# Edits to a minibinder against a Legionella phage envelope protein

The target is a phage envelope protein from Legionella, possibly a single domain of it: MKPSTEAIAFIKQSLDGCFNNTIIFPEHVKKLAEMGVIRYEVDLKANHIDYYFNDKTTHREEIALTQTAVNNNFDKESVQKTISAIQQQMIDYPTFLERIVAAGTQKYVVDIIAQQVIYQGMEEQLIEDFPKTEQKQSIPCE

The starting binder is a 63-residue miniprotein: GPAPLFPSFDSEAAREIFRAVRRALARNLRENGDSEDMKLFVAYMEKNGDYDAAEREIDRILQ

The predicted pose of the binder on its target:
Amino acid sequence: MKPSTEAIAFIKQSLDGCFNNTIIFPEHVKKLAEMGVIRYEVDLKANHIDYYFNDKTTHREEIALTQTAVNNNFDKESVQKTISAIQQQMIDYPTFLERIVAAGTQKYVVDIIAQQVIYQGMEEQLIEDFPKTEQKQSIPCE
Amino acid sequence: GPAPLFPSFDSEAAREIFRAVRRALARNLRENGDSEDMKLFVAYMEKNGDYDAAEREIDRILQ
Repeated sequence: MKPSTEAIAFIKQSLDGCFNNTIIFPEHVKKLAEMGVIRYEVDLKANHIDYYFNDKTTHREEIALTQTAVNNNFDKESVQKTISAIQQQMIDYPTFLERIVAAGTQKYVVDIIAQQVIYQGMEEQLIEDFPKTEQKQSIPCE
Repeated sequence: GPAPLFPSFDSEAAREIFRAVRRALARNLRENGDSEDMKLFVAYMEKNGDYDAAEREIDRILQ
């Protein structure tokens, strides 16, 4: 059971755009959602991305990331600082990946249904919600 | 150079993603009768406090 050829081609093009900085994260996620992707998982140890579709089909892309030694200690604060840095335009996506791997991130999950990103270390995780309305204090569970 | 990855990830970009999700889940419900993902989506939005947007879009799709 496999997604359509068109969906796969679109994923490849959009993913290439993320790594060469011609497509940004919200645009990538929006395009994936339009194709029916409900979740994708970026495995930083195994160097692949699994895309899960709402019709229960899946697709895997191999990614060519140079992996350094895996850090089994998950430094949640360092991951949070790295997220803030990329959100403030201080670093690019390749630098972001390098830093979260150095901080002990082994996988991250973009849960499109829940509109959150889950950064997973060996035994701990960090959950980051997508931005909500500008009145976030009235919506405290981000 | 191109814009950094996150400067345009503001509440409007997140809302565009939200709309895309609702369209895809409504289509799946309409075509396949599968409401499981739509129910999960609503539950997450209610927990996170985006009730008005979720209710409006769901009403539009289901009516």

All structures and outcomes here are predictions from a structural model, plausible but untested by experiment.

Mutant 1 is F6M+L40M+F41Q+M45R. The binder's loop residue Phe6 rests against the target's Phe25 and Ile86. In helix 2, Leu40 grazes target Ile113, Phe41 lies against it, and Met45 meets target Gln115. The calculation disfavors this mutant, and we keep the starting sequence as the parent. The model cannot place the mutant reliably. Polar side chains at 41 and 45 may spoil a hydrophobic face, but we cannot separate the four edits.

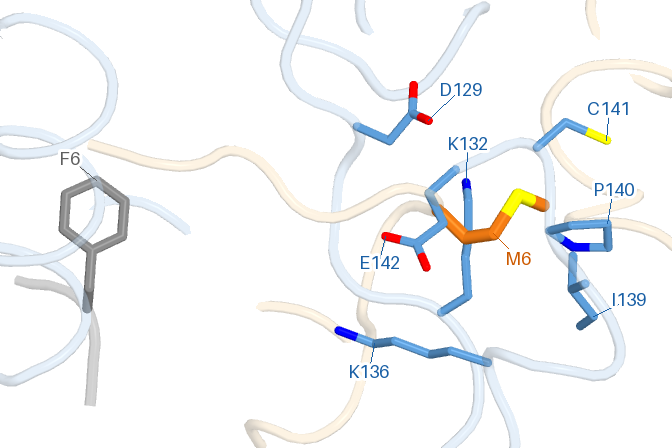
The F6M edit with target residues including Asp129, Lys132 and Ile139; in the close-ups, old side chains are gray, new ones orange and target residues blue. These views use one predicted model apiece and draw its polar contacts as dashes; the description keeps to bonds found in a majority of the models.

Mutant 2 is D37N, in helix 2, where the aspartate sits against the target's Ile38. The modelled interaction gets stronger, and this becomes the parent sequence. The binder shifts position, with Asn37 hydrogen bonding to the backbone of target Asn54 and leaning on target Ile113. The likely reason is that an amide can donate a hydrogen bond, which a carboxylate cannot, and is easier to bury beside isoleucines.

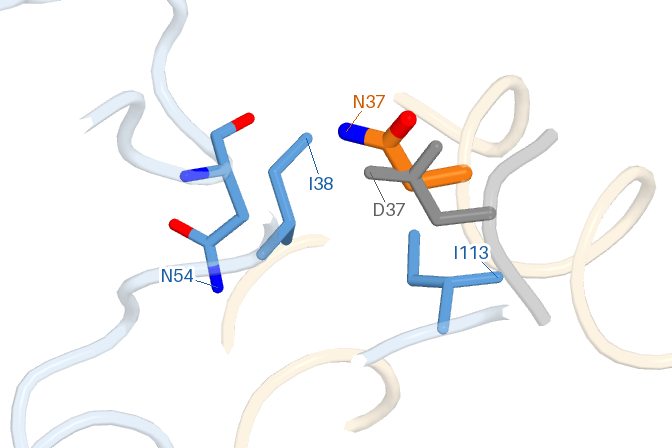
The D37N edit with target Ile38, Asn54 and Ile113.

Mutant 3 is P4S+N48R. Pro4, in the N-terminal loop, touches the target's Gln89, while Asn48, at the end of helix 2, just reaches target Lys132. The pair is favored by the calculation, and both edits join the parent sequence. Ser4 makes no lasting contact. Arg48, however, hydrogen bonds to the backbone of target Gln115, Phe130 and Pro131, and its own backbone bonds to Lys132. Binder Asp50 also gains a bond to the backbone of target Thr133. Arginine's reach and many donors probably explain the gain, although neither edit is tested alone.

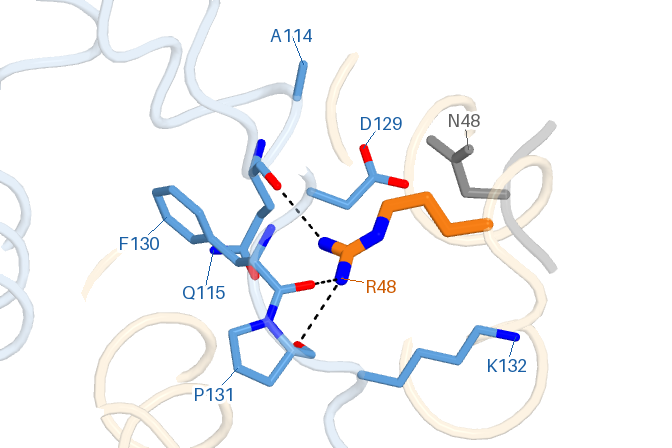
The N48R edit with target Gln115, Phe130, Pro131 and Lys132.

Mutant 4 is R48I+D50T. Arg48 holds the backbone bonds we have just seen. Asp50, in the following loop, lies against target Lys132 and bonds to the backbone of Thr133, but sits near the like charge of target Glu134. Here the modelled interaction gets much weaker, so the parent stays. No dependable binding position emerges. Isoleucine has no side-chain donors, and that loss plausibly outweighs any relief of charge repulsion.

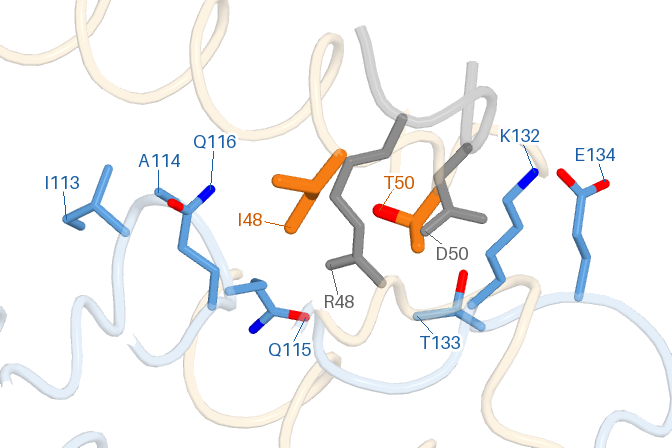
The R48I and D50T edits with target Gln115, Lys132, Thr133 and Glu134.

Mutant 5 is P7I+N28Q. The loop residue Pro7 brushes the target's Ile24 and Gln89, and Asn28, in helix 1, rests on target Asn54. The calculation strongly disfavors the pair, and we discard it. The complex is too uncertain to give new contacts. Glutamine may be too long, or isoleucine may alter the loop, but the modest old contacts do not explain so large a loss.

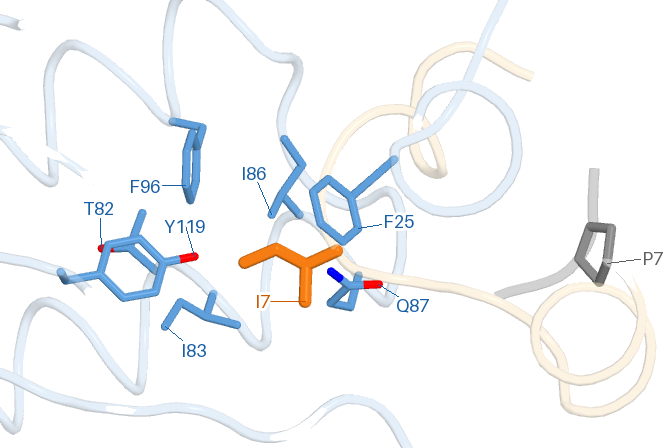
The P7I edit with target residues including Phe25, Ile86 and Gln87.

Mutant 6 is P7Q+A13D. Again we replace Pro7, with its light touch on target Ile24 and Gln89, this time along with Ala13, which faces target Pro26 from helix 1. The modelled interaction is essentially unchanged, and neither edit is kept. Gln7 lies against Ile24, and Asp13 still meets Pro26. So proline appears dispensable at 7, and position 13 may be exposed enough to accept a charge.

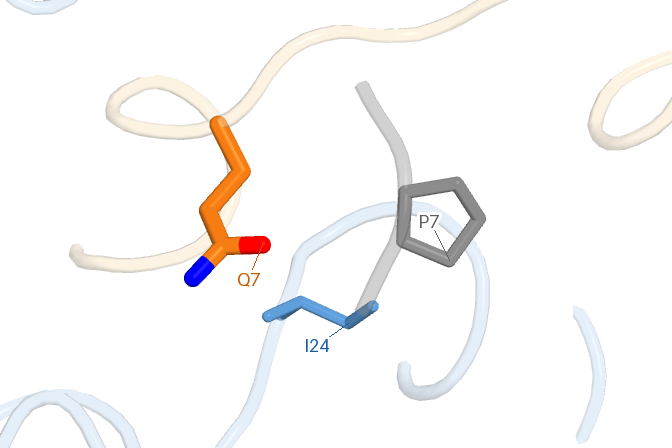
The P7Q edit with target Ile24.

Mutant 7 is L5R, at a loop position with no consistent hold on the target. The calculation is indifferent, and the parent sequence stands. Arg5 only skims target Gln89. Binder Ser8 gains contact with Gln89 and Asn37 with Ile113, while Leu25 leaves Ile113 and Asp50 loses its bond to Thr133. These small exchanges seem to cancel.

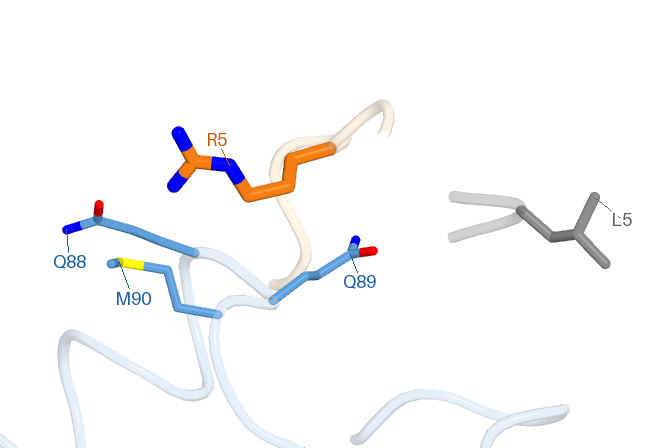
The L5R edit with target Gln88, Gln89 and Met90.

Mutant 8 is P2S+F41L+R48N+G49V. Pro2 has no regular partner, and the loop residue Gly49 grazes target Glu134. Phe41 covers target Ile113 and Gln115, and Arg48 bonds to the target backbone at Gln115, Phe130 and Pro131. This mutant is heavily disfavored by the calculation and is dropped. The binder moves: Leu41, Asn48 and Val49 have no stable contacts, and Ser2 just brushes target Phe25 and Ile86. Binder Phe9 and Ala14 leave Pro131, and Leu25 leaves Ile113. New contacts with target Ala33 and Asn54 do not compensate. The shorter side chains at 41 and 48 are the likeliest causes.

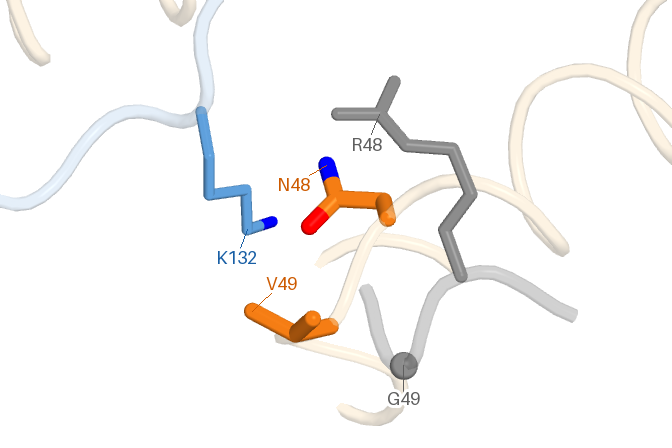
The R48N and G49V edits with target Lys132.

Mutant 9 is I17R+F41I. From helix 1, Ile17 nestles among the target's Pro26, Val29, Lys30 and Phe130, while Phe41 lies on target Ile113 and Gln115. The modelled interaction weakens sharply, and we keep the parent. The model finds no convincing arrangement. Arginine would bring a positive charge into a largely hydrophobic site next to a lysine, and isoleucine may cover less surface than the phenyl ring.

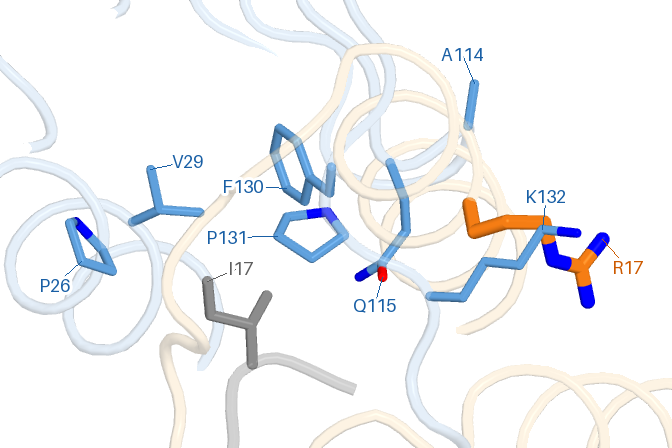
The I17R edit with target residues including Pro26, Val29 and Phe130.

Mutant 10 is F9I+A13V+N28D+Y44F. Phe9, just before helix 1, touches the target's Phe25, Pro26, Gln87, Phe130 and Pro131. Ala13 meets target Pro26, Asn28 meets Asn54, and Tyr44, in helix 2, rests on Ile113 and Ala114. The calculation disfavors this set by a wide margin, so none of it is kept. Its placement is unreliable. We might suspect Phe9 first, since its ring suits aromatic and proline neighbors, but the other edits could contribute.

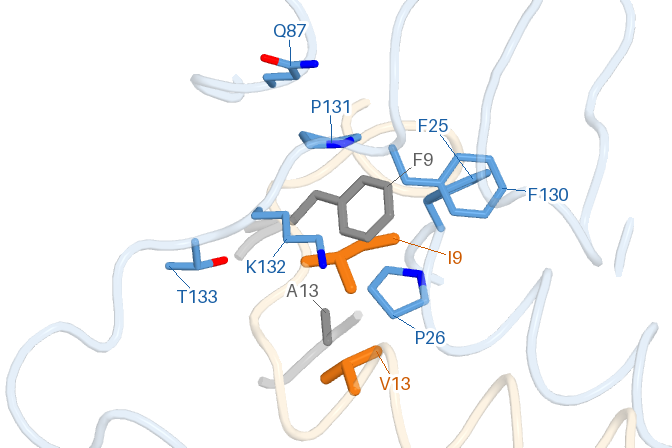
The F9I and A13V edits with target residues including Phe25, Pro26, Phe130 and Pro131.

Mutant 11 is P2A+D34A. Pro2 has no persistent target contact, and Asp34, in the loop between the helices, only just reaches target Lys56. The result is a much weaker modelled interaction, and the parent is retained. There is no trustworthy complex to inspect, and the old contacts explain little. Asp34 might offer electrostatic attraction or help shape the turn.

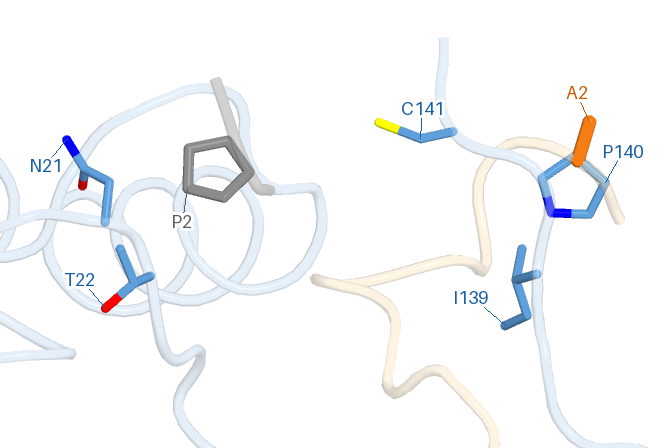
The P2A edit with target residues including Asn21, Thr22 and Ile139.

Mutant 12 is D10S+F18Y+A24S+V42I. The loop residue Asp10 brushes target Pro131. In helix 1, Phe18 rests on target Thr133, and the backbone of Ala24 bonds to target Asn54. Val42, in helix 2, has no regular target partner. The calculation favors this mutant, and all four edits enter the parent sequence. Ser10, Tyr18 and Ile42 behave much like their predecessors, while Ser24 now hydrogen bonds to the backbone of target Ala33. Binder Tyr51 settles against Thr133 and takes over the backbone bond from Asp50. The new polar contacts may account for the gain, but no single edit can claim it.

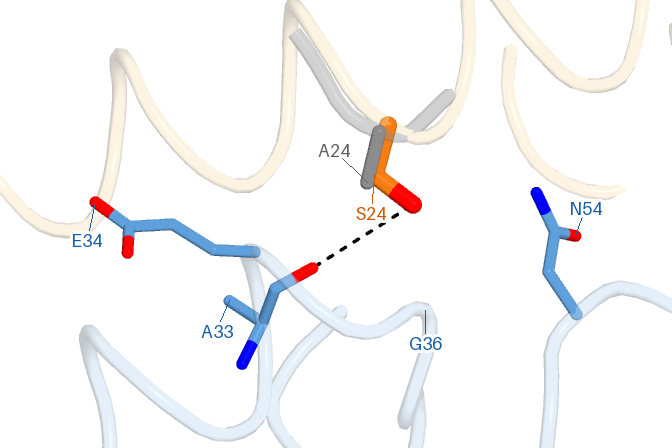
The A24S edit with target Ala33, Glu34, Gly36 and Asn54.

Mutant 13 is F6M+S8T+R15Q+L25K. Phe6 now only skims target Gln87 and Gln88, while its loop neighbor Ser8 sits against Gln87 and bonds to its backbone. In helix 1, Arg15 lies on target Thr133 and Leu25 on target Ile113. Together the edits make the modelled interaction far weaker, and we set them aside. The binder cannot be positioned with confidence. Lysine is a poor partner for Ile113, and threonine's extra methyl could crowd Gln87; either might be responsible.

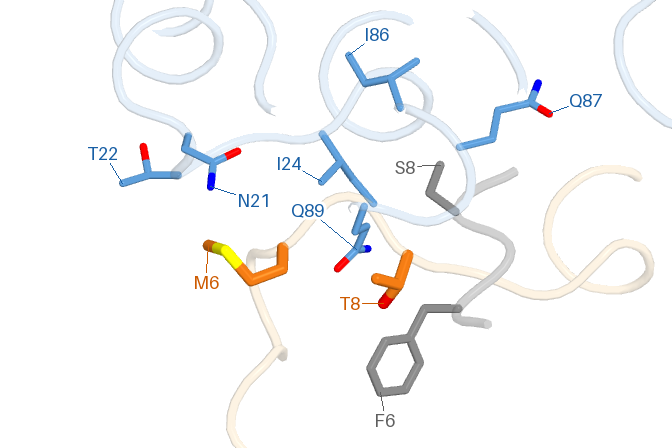
The S8T and F6M edits with target residues including Ile86, Gln87 and Gln89.

Mutant 14 is A14W+R27Y+E36W+Y44L. In helix 1, Ala14 touches target Pro131 and Arg27 bonds to the backbone of target Glu34. In helix 2, Glu36 forms a salt bridge with target Lys56, and Tyr44 covers target Ile113 and Ala114. The mutant is strongly disfavored by the calculation, leaving the parent in place. No clear binding mode results. Tryptophan may not fit at 14, and at 36 it cannot make the salt bridge, so several losses could add up.

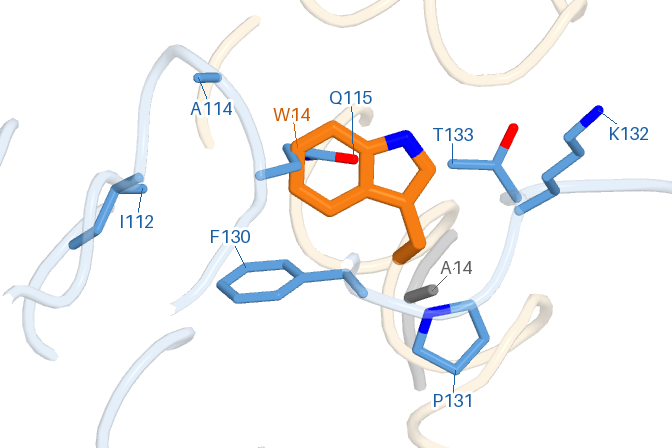
The A14W edit with target residues including Phe130, Pro131 and Lys132.

Mutant 15 is S11T+A13G+G49I+Y51Q. In helix 1, Ser11 bonds to the backbone of target Lys132 and Ala13 meets target Pro26. After helix 2, Gly49 has no steady partner, while Tyr51 lies on target Thr133 and bonds to its backbone. We see a large drop in the modelled interaction and keep the parent. New contacts cannot be read reliably. Glycine could loosen helix 1, isoleucine could strain the turn at 49, and glutamine lacks tyrosine's ring.

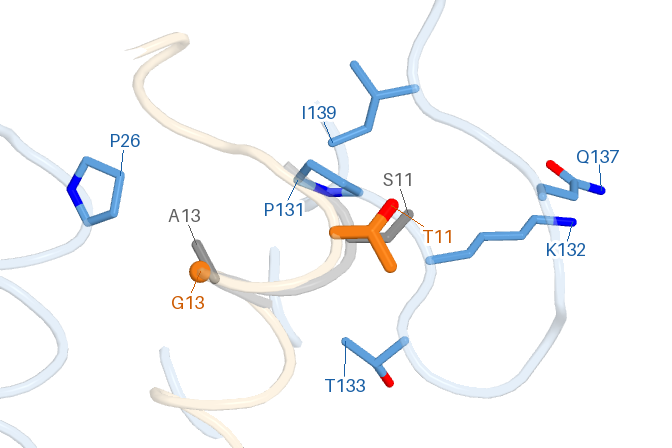
The S11T and A13G edits with target residues including Pro26, Lys132 and Thr133.

Mutant 16 is A14E alone, at the helix 1 alanine that touches target Pro131. The calculation disfavors it, and the parent stays. The binder shifts, with Glu14 lying against target Lys132 and Arg48 coming close to that lysine's like charge. Ser11 loses its bond to Lys132, Leu25 leaves Ile113, and Glu36 loses its salt bridge with Lys56, although Ser24 gains a bond to target Asn54 and Asn37 a contact with Ile113. Position 14 probably has room only for something small, which also fits the tryptophan mutant.

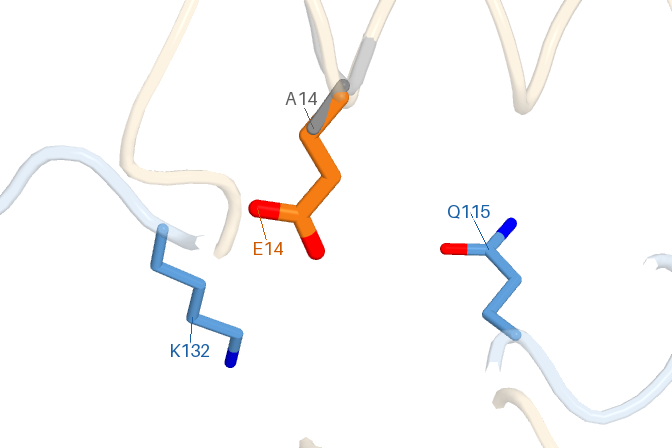
The A14E edit with target Gln115 and Lys132.

The best design overall is mutant 12, which carries P4S+D10S+F18Y+A24S+D37N+V42I+N48R. Its modelled interaction is much stronger than the starting binder's, and its interface is predicted with confidence.

Its sequence is: GPASLFPSFSSEAAREIYRAVRRSLARNLRENGDSENMKLFIAYMEKRGDYDAAEREIDRILQ

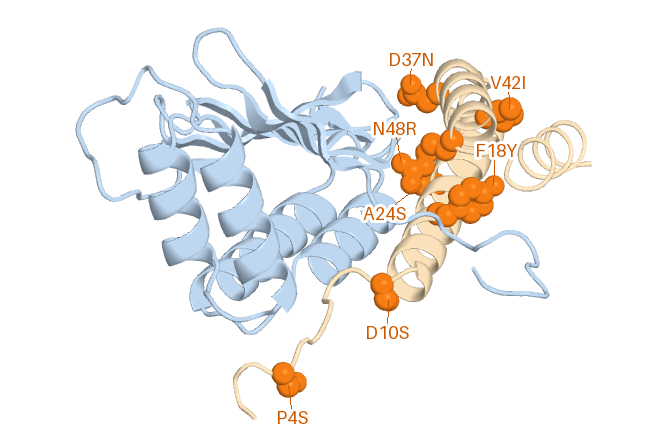
The final complex, with the target pale blue, the binder pale orange and side chains that differ from the start as orange spheres.

So what does this target want? The predictions favor hydrophobic cover on two patches. Binder Phe9 and Ile17 fill the surface formed by target Phe25, Pro26, Val29, Phe130 and Pro131, with a small Ala14 alongside. Binder Leu25, Leu40, Phe41 and Tyr44 gather around target Ile113, and Met45 meets Gln115.

Around these patches, the predictions favor hydrogen-bond donors, mostly directed at the target's backbone: a long arginine at 48 for Gln115, Phe130 and Pro131, serines at 8, 11 and 24 for Gln87, Lys132 and Ala33, and Tyr51 for Thr133. At 37 they prefer a neutral amide to an acid, facing target Asn54. Complementary charges complete the rim, with binder Glu16 pairing with target Lys30, Arg23 with target Glu34, and Asp34 and Glu36 with target Lys56.

The predictions argue against a large or acidic residue at 14, a shorter side chain at 48, loss of the rings at 9, 41 and 44, and positive charge at 17 or 25. Only the warning at 14 rests on a single edit; the others are inferred from combinations. Arginine at 5, glutamine at 7 and aspartate at 13 appear tolerated, with no predicted gain.